Target, a bacterial cyclic-phosphate processing receiver domain-containing protein (possibly just one domain of it): MKIFLDDERVPPKDWTLVRWPNEAIELLKTEKVSIISLDHDLGNDEKGTGYDVILWIEEAVATTNYDPPQILVHSANTSARQKMQAGILNINRLLKLRA

Starting nanobody (VHH), numbered sequentially rather than by an antibody scheme: QVQLVESGGGLVQAGDSLRLSCAASGRTSGLKISAWFRQAPGKEREFVAAIDSRIGSTYYADSVRGRFTISKDNAKNTVNLRMNSLKSEDTAIYYCAAGYISSEELLNNPELYNYWGQGTQVTVSS

Predicted structure:
Amino acid sequence: MKIFLDDERVPPKDWTLVRWPNEAIELLKTEKVSIISLDHDLGNDEKGTGYDVILWIEEAVATTNYDPPQILVHSANTSARQKMQAGILNINRLLKLRA
Amino acid sequence: QVQLVESGGGLVQAGDSLRLSCAASGRTSGLKISAWFRQAPGKEREFVAAIDSRIGSTYYADSVRGRFTISKDNAKNTVNLRMNSLKSEDTAIYYCAAGYISSEELLNNPELYNYWGQGTQVTVSS
């Protein structure tokens, strides 16, 4: 299953669109997701951003044997992309420590 | 916990082909991304090619696109780099690398890769 977290864009062919971080996280918990692509800005920061998904994955890797999907970022917001990429590298460091 | 060993390097003439292999051993389950990097004397290590083990997607640096082919043999736990139409500019030490998370935008970032081989020398003479 391939997941596209976005508030406005049409997902790529054969990808599942999700609107909010909690919806993405519920699907991630199934461990059937192979790829997730994250926008950051979803139109209501009180319902979360794409960064909240990265933070959830980080905690799952740090505290369990969670096997994360491939993580892509498609946000146009440059500072958000850099923050999200730094989060991905941190997940990688946690995976090495667990291995 | 994971060891990567490159082989297949050597001295060849411009225009020749060469095939590098990277054998992975140890606790290899969970590795999601494999890549080749290279480093010429006096230069920084640069990305050459990567393959995502889950979906099989391949990625190449512009300087090698169309000449080099990365592939993975999951049964043998090896990653191969076939290098065609070699040029003197391809002379470098070639390193195999592997990591636990795949992210297309980070493929050229060495921090994405948790394990590195010792390298194999490729020398292309005119």

The site spans the target's loop and strand from Asp67 to Leu72, the nearby Ser34 and Ile35, and a helical face from Arg81 to Lys96. The binder's CDR1 and CDR2 approach the region around target Asp67 and Gln70, while CDR3 pairs its backbone with target Ile71 and lies against the helix. All structures and binding changes here are computed by a model, and none is measured. The starting nanobody is the first running best.

The variant with p.Arg54Tyr in CDR2 and p.Glu104Leu in CDR3 ranks lower than the start. Binder Arg54 forms a salt bridge with target Asp67 and a hydrogen bond to the backbone of target Ser34; tyrosine only rests against Ser34. Position 104 makes glancing contact with either side chain, so the missing charge pair is the likelier cost.

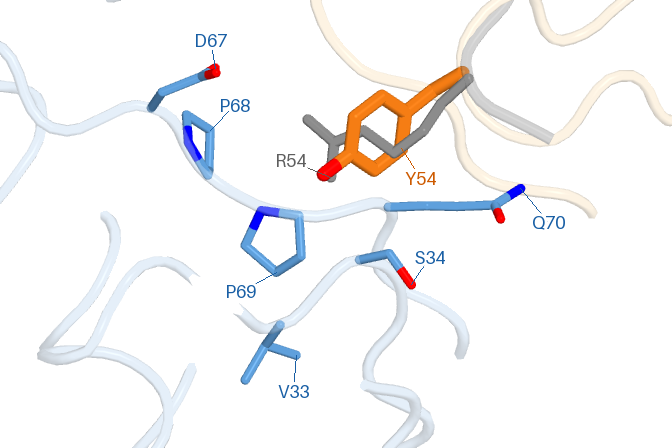
p.Arg54Tyr beside target Ser34 and Asp67, with the old side chain gray, the new one orange and target residues blue. Only one of the repeated predictions is pictured each time, with dashes for its possible hydrogen bonds; a bond that most other predictions lack is treated as absent in the text.

With p.Lys32Arg in CDR1, predicted affinity is higher. Lysine pairs with target Asp67, whereas arginine hydrogen-bonds to the backbone of target Pro68 and lies along Gln70. Binder Tyr59 also gains a hydrogen bond to target Gln70, and binder Ser103 settles against target Ile88. Arginine's broad guanidinium group may suit this loop while keeping the positive charge. This variant becomes the running best.

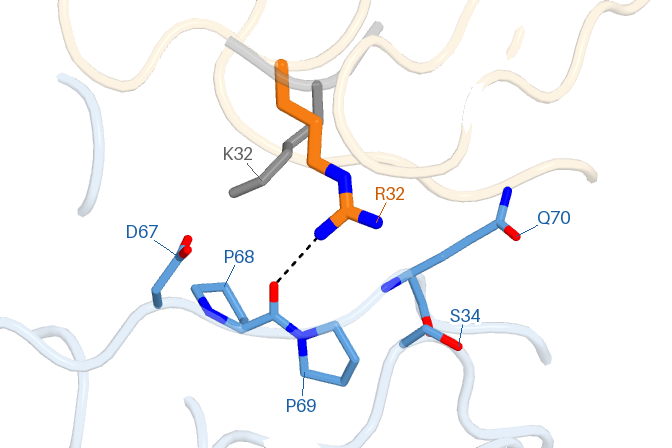
p.Lys32Arg near target Asp67, Pro68 and Gln70.

p.Ser103Asn in CDR3 weakens the modelled interaction. Asparagine keeps serine's hydrogen bond to the target Ile71 backbone but loses its packing on target Ile88. Binder Glu104 gains contact with the strand, yet binder Tyr59 and Ser102 both let go of target Gln70. The larger side chain probably nudges the loop out of its fit.

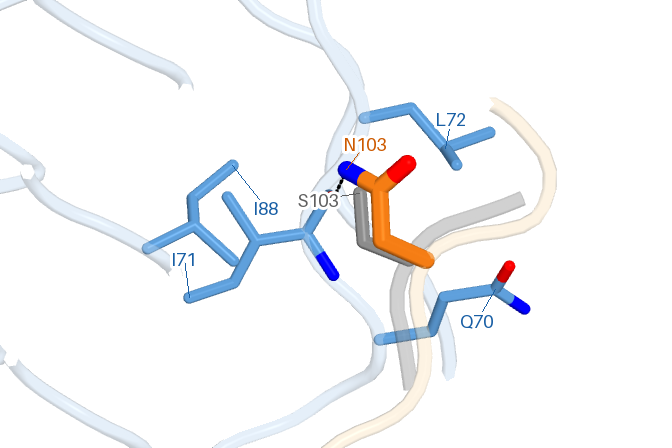
p.Ser103Asn with target Ile71 and Ile88.

Combining p.Arg54Lys with p.Tyr115Arg in CDR3 leaves predicted binding about the same. Lysine preserves the salt bridge to target Asp67, suggesting that either basic residue can serve at 54. Arg115 replaces tyrosine's packing on target Lys96 with a nearby like charge, at no evident net cost. The running best stays.

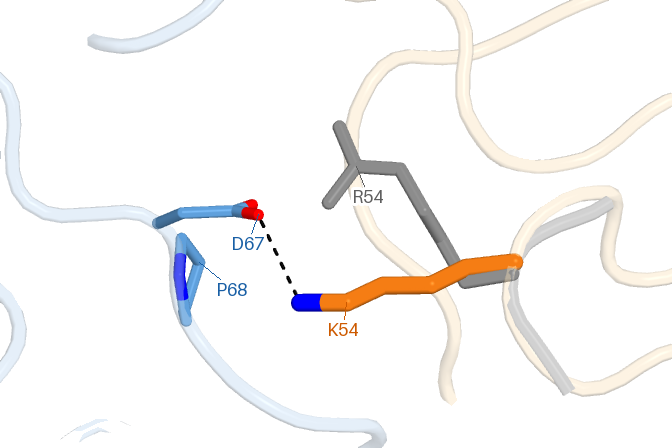
p.Arg54Lys beside target Asp67 and Pro68.

The variant carrying p.Arg32Phe and the CDR2 mutation p.Tyr59Glu is predicted to bind far more weakly. The binder adopts a different pose, with Phe32 against target Ala76, away from Pro68 and Gln70. Glu59 has no lasting contact in place of tyrosine's hydrogen bond to target Gln70. Losing both polar anchors, and adding negative charge on the side facing target Asp67, may undo the original placement.

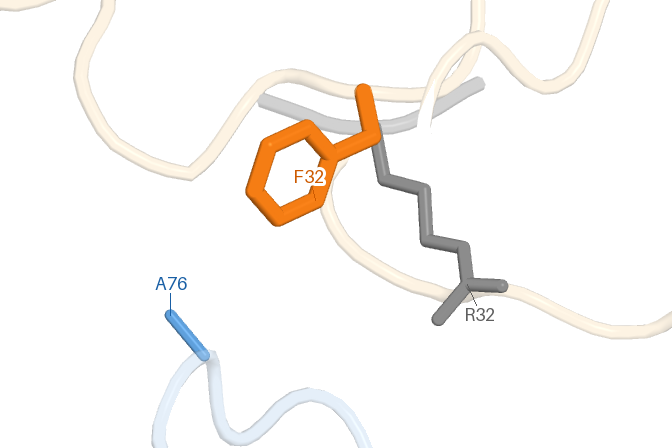
p.Arg32Phe and target Ala76, with the old binder laid onto the new pose.

Predicted affinity is much lower with p.Tyr59Phe and the CDR3 mutation p.Leu106Asn. Without the hydroxyl, binder residue 59 only brushes target Gln70. Leu106 covers target Gln85, Ile88 and Leu89; asparagine hydrogen-bonds to Gln85 and still meets Leu89, but leaves Ile88, as do binder Ile101 and Ser103. A polar amide is probably poor cover for this hydrophobic patch, though either mutation could contribute.

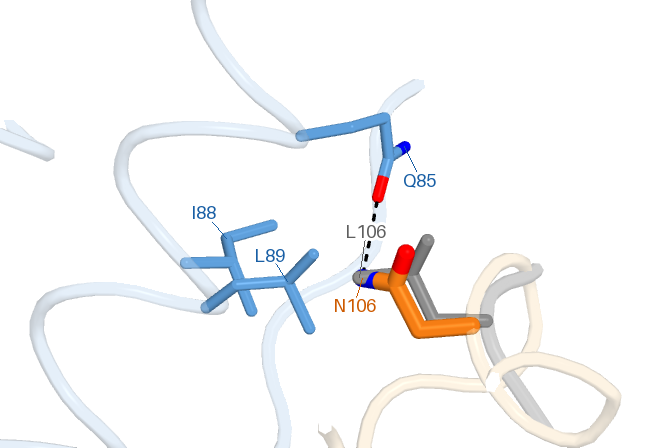
p.Leu106Asn against target Gln85, Ile88 and Leu89.

Together, p.Glu104Asp and p.Asn108Asp in CDR3 strengthen the modelled interaction. The shorter Asp104 packs against target Leu72, which glutamate merely grazes. Position 108 has no persistent target contact before or after. A closer fit at 104 may help, but the contacts explain little and cannot divide the credit. Both mutations join Arg32 in the running best.

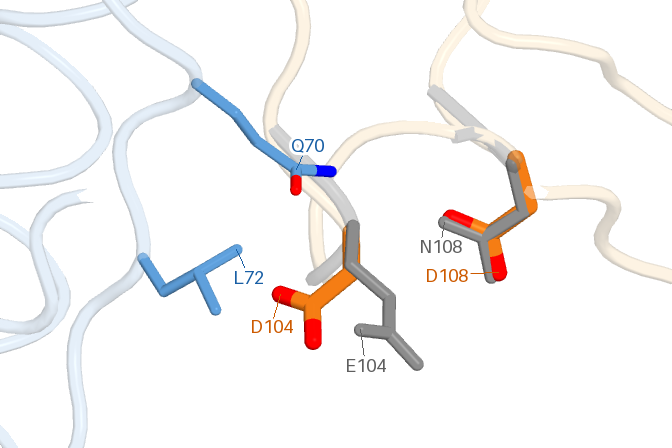
p.Glu104Asp and p.Asn108Asp, with target Gln70 and Leu72.

The pair p.Arg32Lys and p.Asp104Thr ranks lower. Lysine returns to the salt bridge with target Asp67, giving up arginine's contacts with Pro68 and Gln70, and binder Tyr59 loses its hydrogen bond to that glutamine. Thr104 still packs on target Leu72. The result agrees with the earlier preference for arginine at 32, although the charge lost at 104 may also matter.

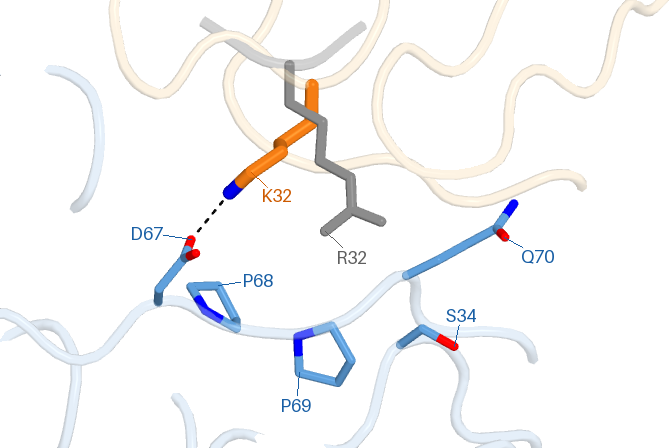
p.Arg32Lys near target Asp67, Pro68 and Gln70.

With p.Ile101Asn and p.Asn114Leu, both in CDR3, predicted binding is far weaker, and the model finds no reliable placement. In the running best, Ile101 sits among target Ile88, Ile91, Asn92 and Leu95, while Asn114 hydrogen-bonds to target Asn92 and leans on Lys96. Putting a polar group in a largely hydrophobic groove while removing a hydrogen-bonding one plausibly harms both spots.

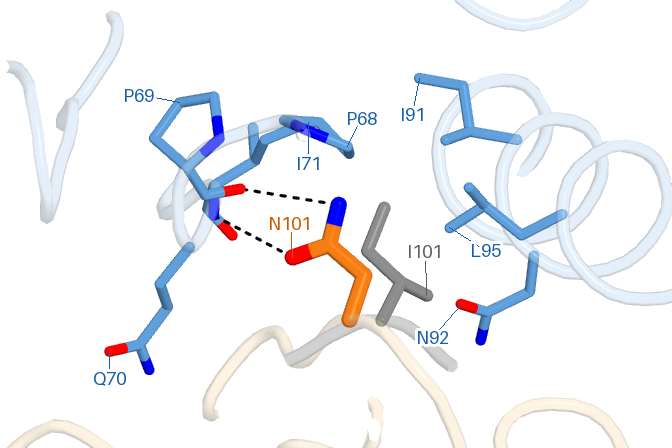
p.Ile101Asn with target Ile91, Asn92 and Leu95.

The CDR3 mutations p.Tyr100Gln and p.Glu105Ala lower predicted affinity sharply. Tyr100 spreads over target Leu95, Lys96 and Ala99, with a backbone hydrogen bond to Asn92; glutamine engages only Leu95. Alanine cannot reproduce Glu105's salt bridge with target Arg81 or its hydrogen bond to Gln85. The binder thus loses contacts at both ends of the helix, and either loss could be costly.

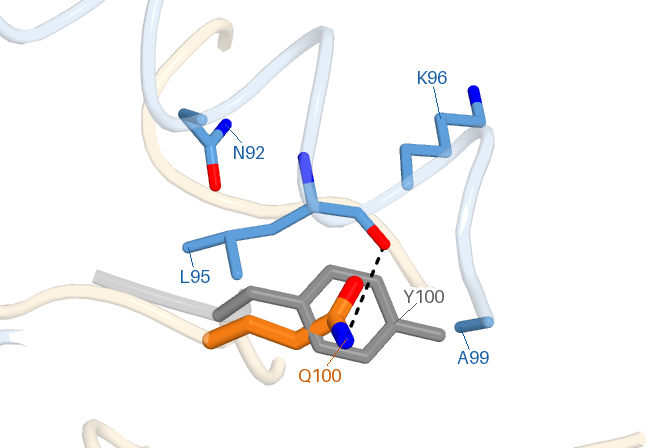
p.Tyr100Gln beside target Asn92, Leu95, Lys96 and Ala99.

On its own, p.Ile101Leu is predicted to bind more weakly. Leucine meets the same groove residues as isoleucine and also reaches target Pro68. However, binder Tyr100 and Asn114 lose their hydrogen bonds to target Asn92, and binder Ser103 comes away from target Ile88. Shape appears to matter as well as hydrophobicity, with isoleucine's β-branch perhaps seating the surrounding loop better.

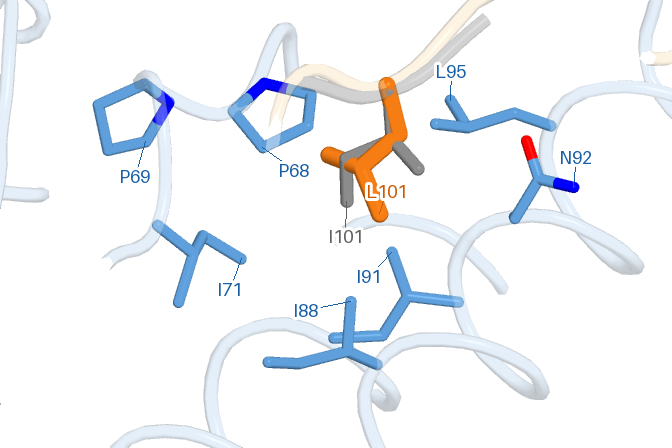
p.Ile101Leu among target Pro68, Ile88, Ile91, Asn92 and Leu95.

The variant with p.Arg54Leu and p.Ser103Tyr ranks far lower. Leucine forfeits the salt bridge to target Asp67 and finds no stable partner. Tyr103 touches target Ile71, Val73, Gln85 and Ile88 and hydrogen-bonds to Gln85, but serine's bond to the Ile71 backbone is gone. Binder Leu106 also leaves target Ile88, and binder Tyr100 and Asn114 lose their bonds to target Asn92. The ring may make its contacts by displacing its neighbours.

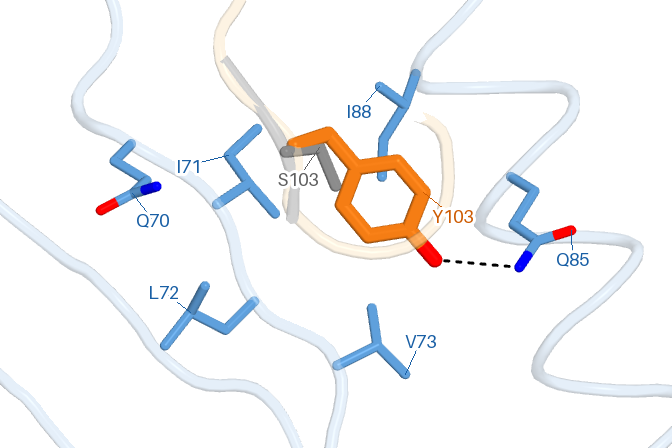
p.Ser103Tyr with target Ile71, Val73, Gln85 and Ile88.

The modelled interaction gets much weaker with p.Tyr100Thr and p.Ser102Met in CDR3, and the binder's position becomes uncertain. Before the change, Tyr100 covers the end of the target helix, and Ser102 hydrogen-bonds to target Gln70 while pairing backbone to backbone with Ile71. Threonine may be too small to replace the ring, or methionine may fit poorly beside the strand; this variant cannot separate the two.

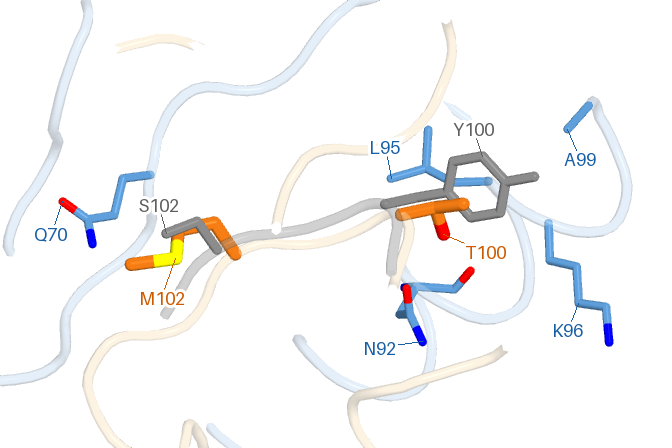
p.Tyr100Thr and p.Ser102Met near target Gln70, Leu95 and Lys96, with the variant laid onto the earlier design's pose.

For p.Ser103Met alone, predicted binding is far weaker, with no dependable model of the complex. Serine fits between the target's Ile71 backbone and Ile88, hydrogen-bonding to the former, which methionine's side chain cannot do. Taken with the asparagine and tyrosine variants, this suggests that position 103 needs a small polar residue.

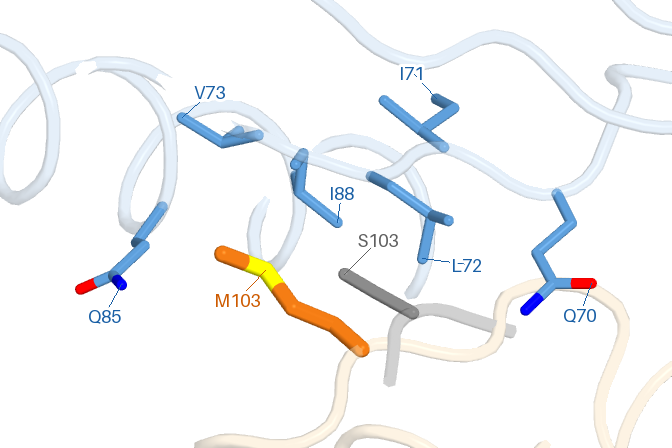
p.Ser103Met near target Ile71 and Ile88.

Pairing p.Arg32Asp with p.Asp104Tyr gives much lower predicted affinity. The binder moves to another pose, where Asp32 only skims target Arg81 and Tyr104 has no regular contact. Arg32's hold on target Pro68 and Gln70 is lost, along with Asp104's packing on target Leu72. An acid at 32 would probably be repelled by target Asp67 in the original pose, though the bulk at 104 may share the blame.

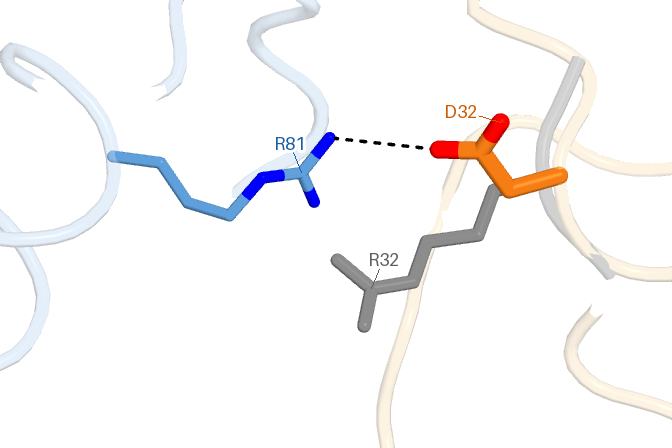
p.Arg32Asp and target Arg81, with the old binder laid onto the new pose.

The variant with p.Ile33Val in CDR1 and p.Ser102Ile is predicted to bind more tightly. Position 33 makes no sustained target contact with either residue. The pose shifts, and Ile102 keeps the backbone pairing with target Ile71 while trading serine's contacts with Gln70 for packing on Ile71, Ile88, Ile91, Asn92 and Leu95, much the same groove that binder Ile101 occupies in earlier designs. Binder Arg32 gains a salt bridge to target Asp67, while binder Tyr100 leaves target Leu95 and Lys96. Filling the groove from the strand-paired position is a plausible source of the gain, although p.Ile33Val may act indirectly. Since the Met102 variant ranks far lower, a compact, branched shape may matter. Both mutations are kept.

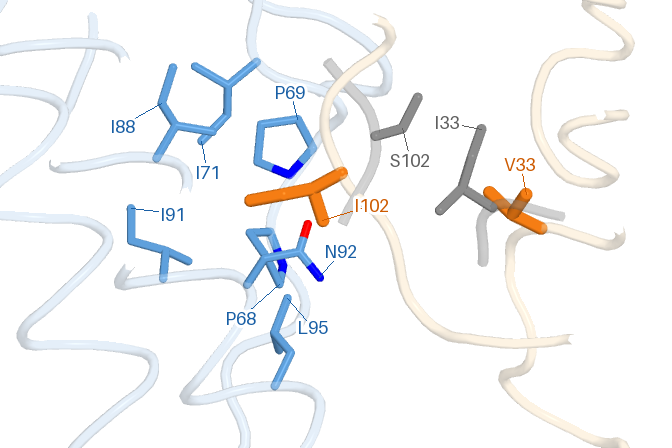
p.Ser102Ile and p.Ile33Val, with target Ile71, Ile88, Ile91, Asn92 and Leu95.

The overall best design carries p.Lys32Arg, p.Ile33Val, p.Ser102Ile, p.Glu104Asp and p.Asn108Asp. It ranks far higher than the start, and its interface is predicted with confidence.

Final sequence: QVQLVESGGGLVQAGDSLRLSCAASGRTSGLRVSAWFRQAPGKEREFVAAIDSRIGSTYYADSVRGRFTISKDNAKNTVNLRMNSLKSEDTAIYYCAAGYIISDELLDNPELYNYWGQGTQVTVSS

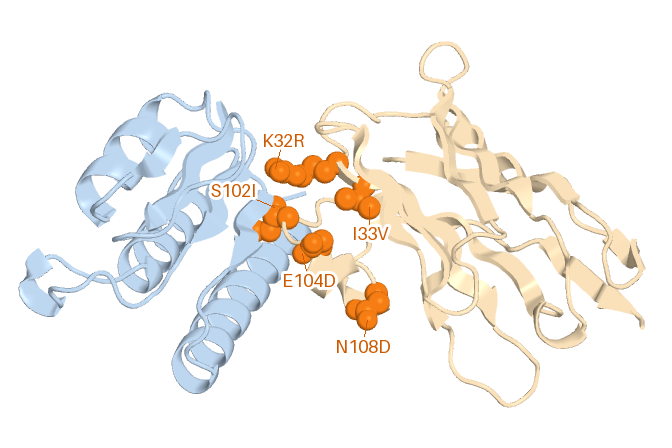
The whole final complex, with the target pale blue, the binder pale orange and side chains that differ from the start as orange spheres.

Against this target, the predictions favor a hydrophobic CDR3 core flanked by polar anchors. In the best design, binder Ile102 fills the groove between target Ile71 and the helix while pairing with the strand backbone, and binder Leu106 and Leu112 cover the patch around target Leu89. On one flank, the target's Asp67 loop suits arginine at binder position 32 and a basic residue at 54, with binder Tyr59 offering its hydroxyl to target Gln70. Along the helix, binder Glu105 pairs with target Arg81, and binder Tyr100 and Asn114 hold the far end, around target Asn92 to Ala99.

In the pose preceding the shift, the predictions also favor isoleucine at 101 and serine at 103, the two positions where single mutations lower the ranking. The evidence on what else to avoid comes from paired mutations and is less certain: losing the positive charge at 32 or 54, removing the ring at 100, and placing polar side chains at 101 or 106. Extra contacts from one residue are not enough when, as with Leu101 and Tyr103, its neighbours lose theirs.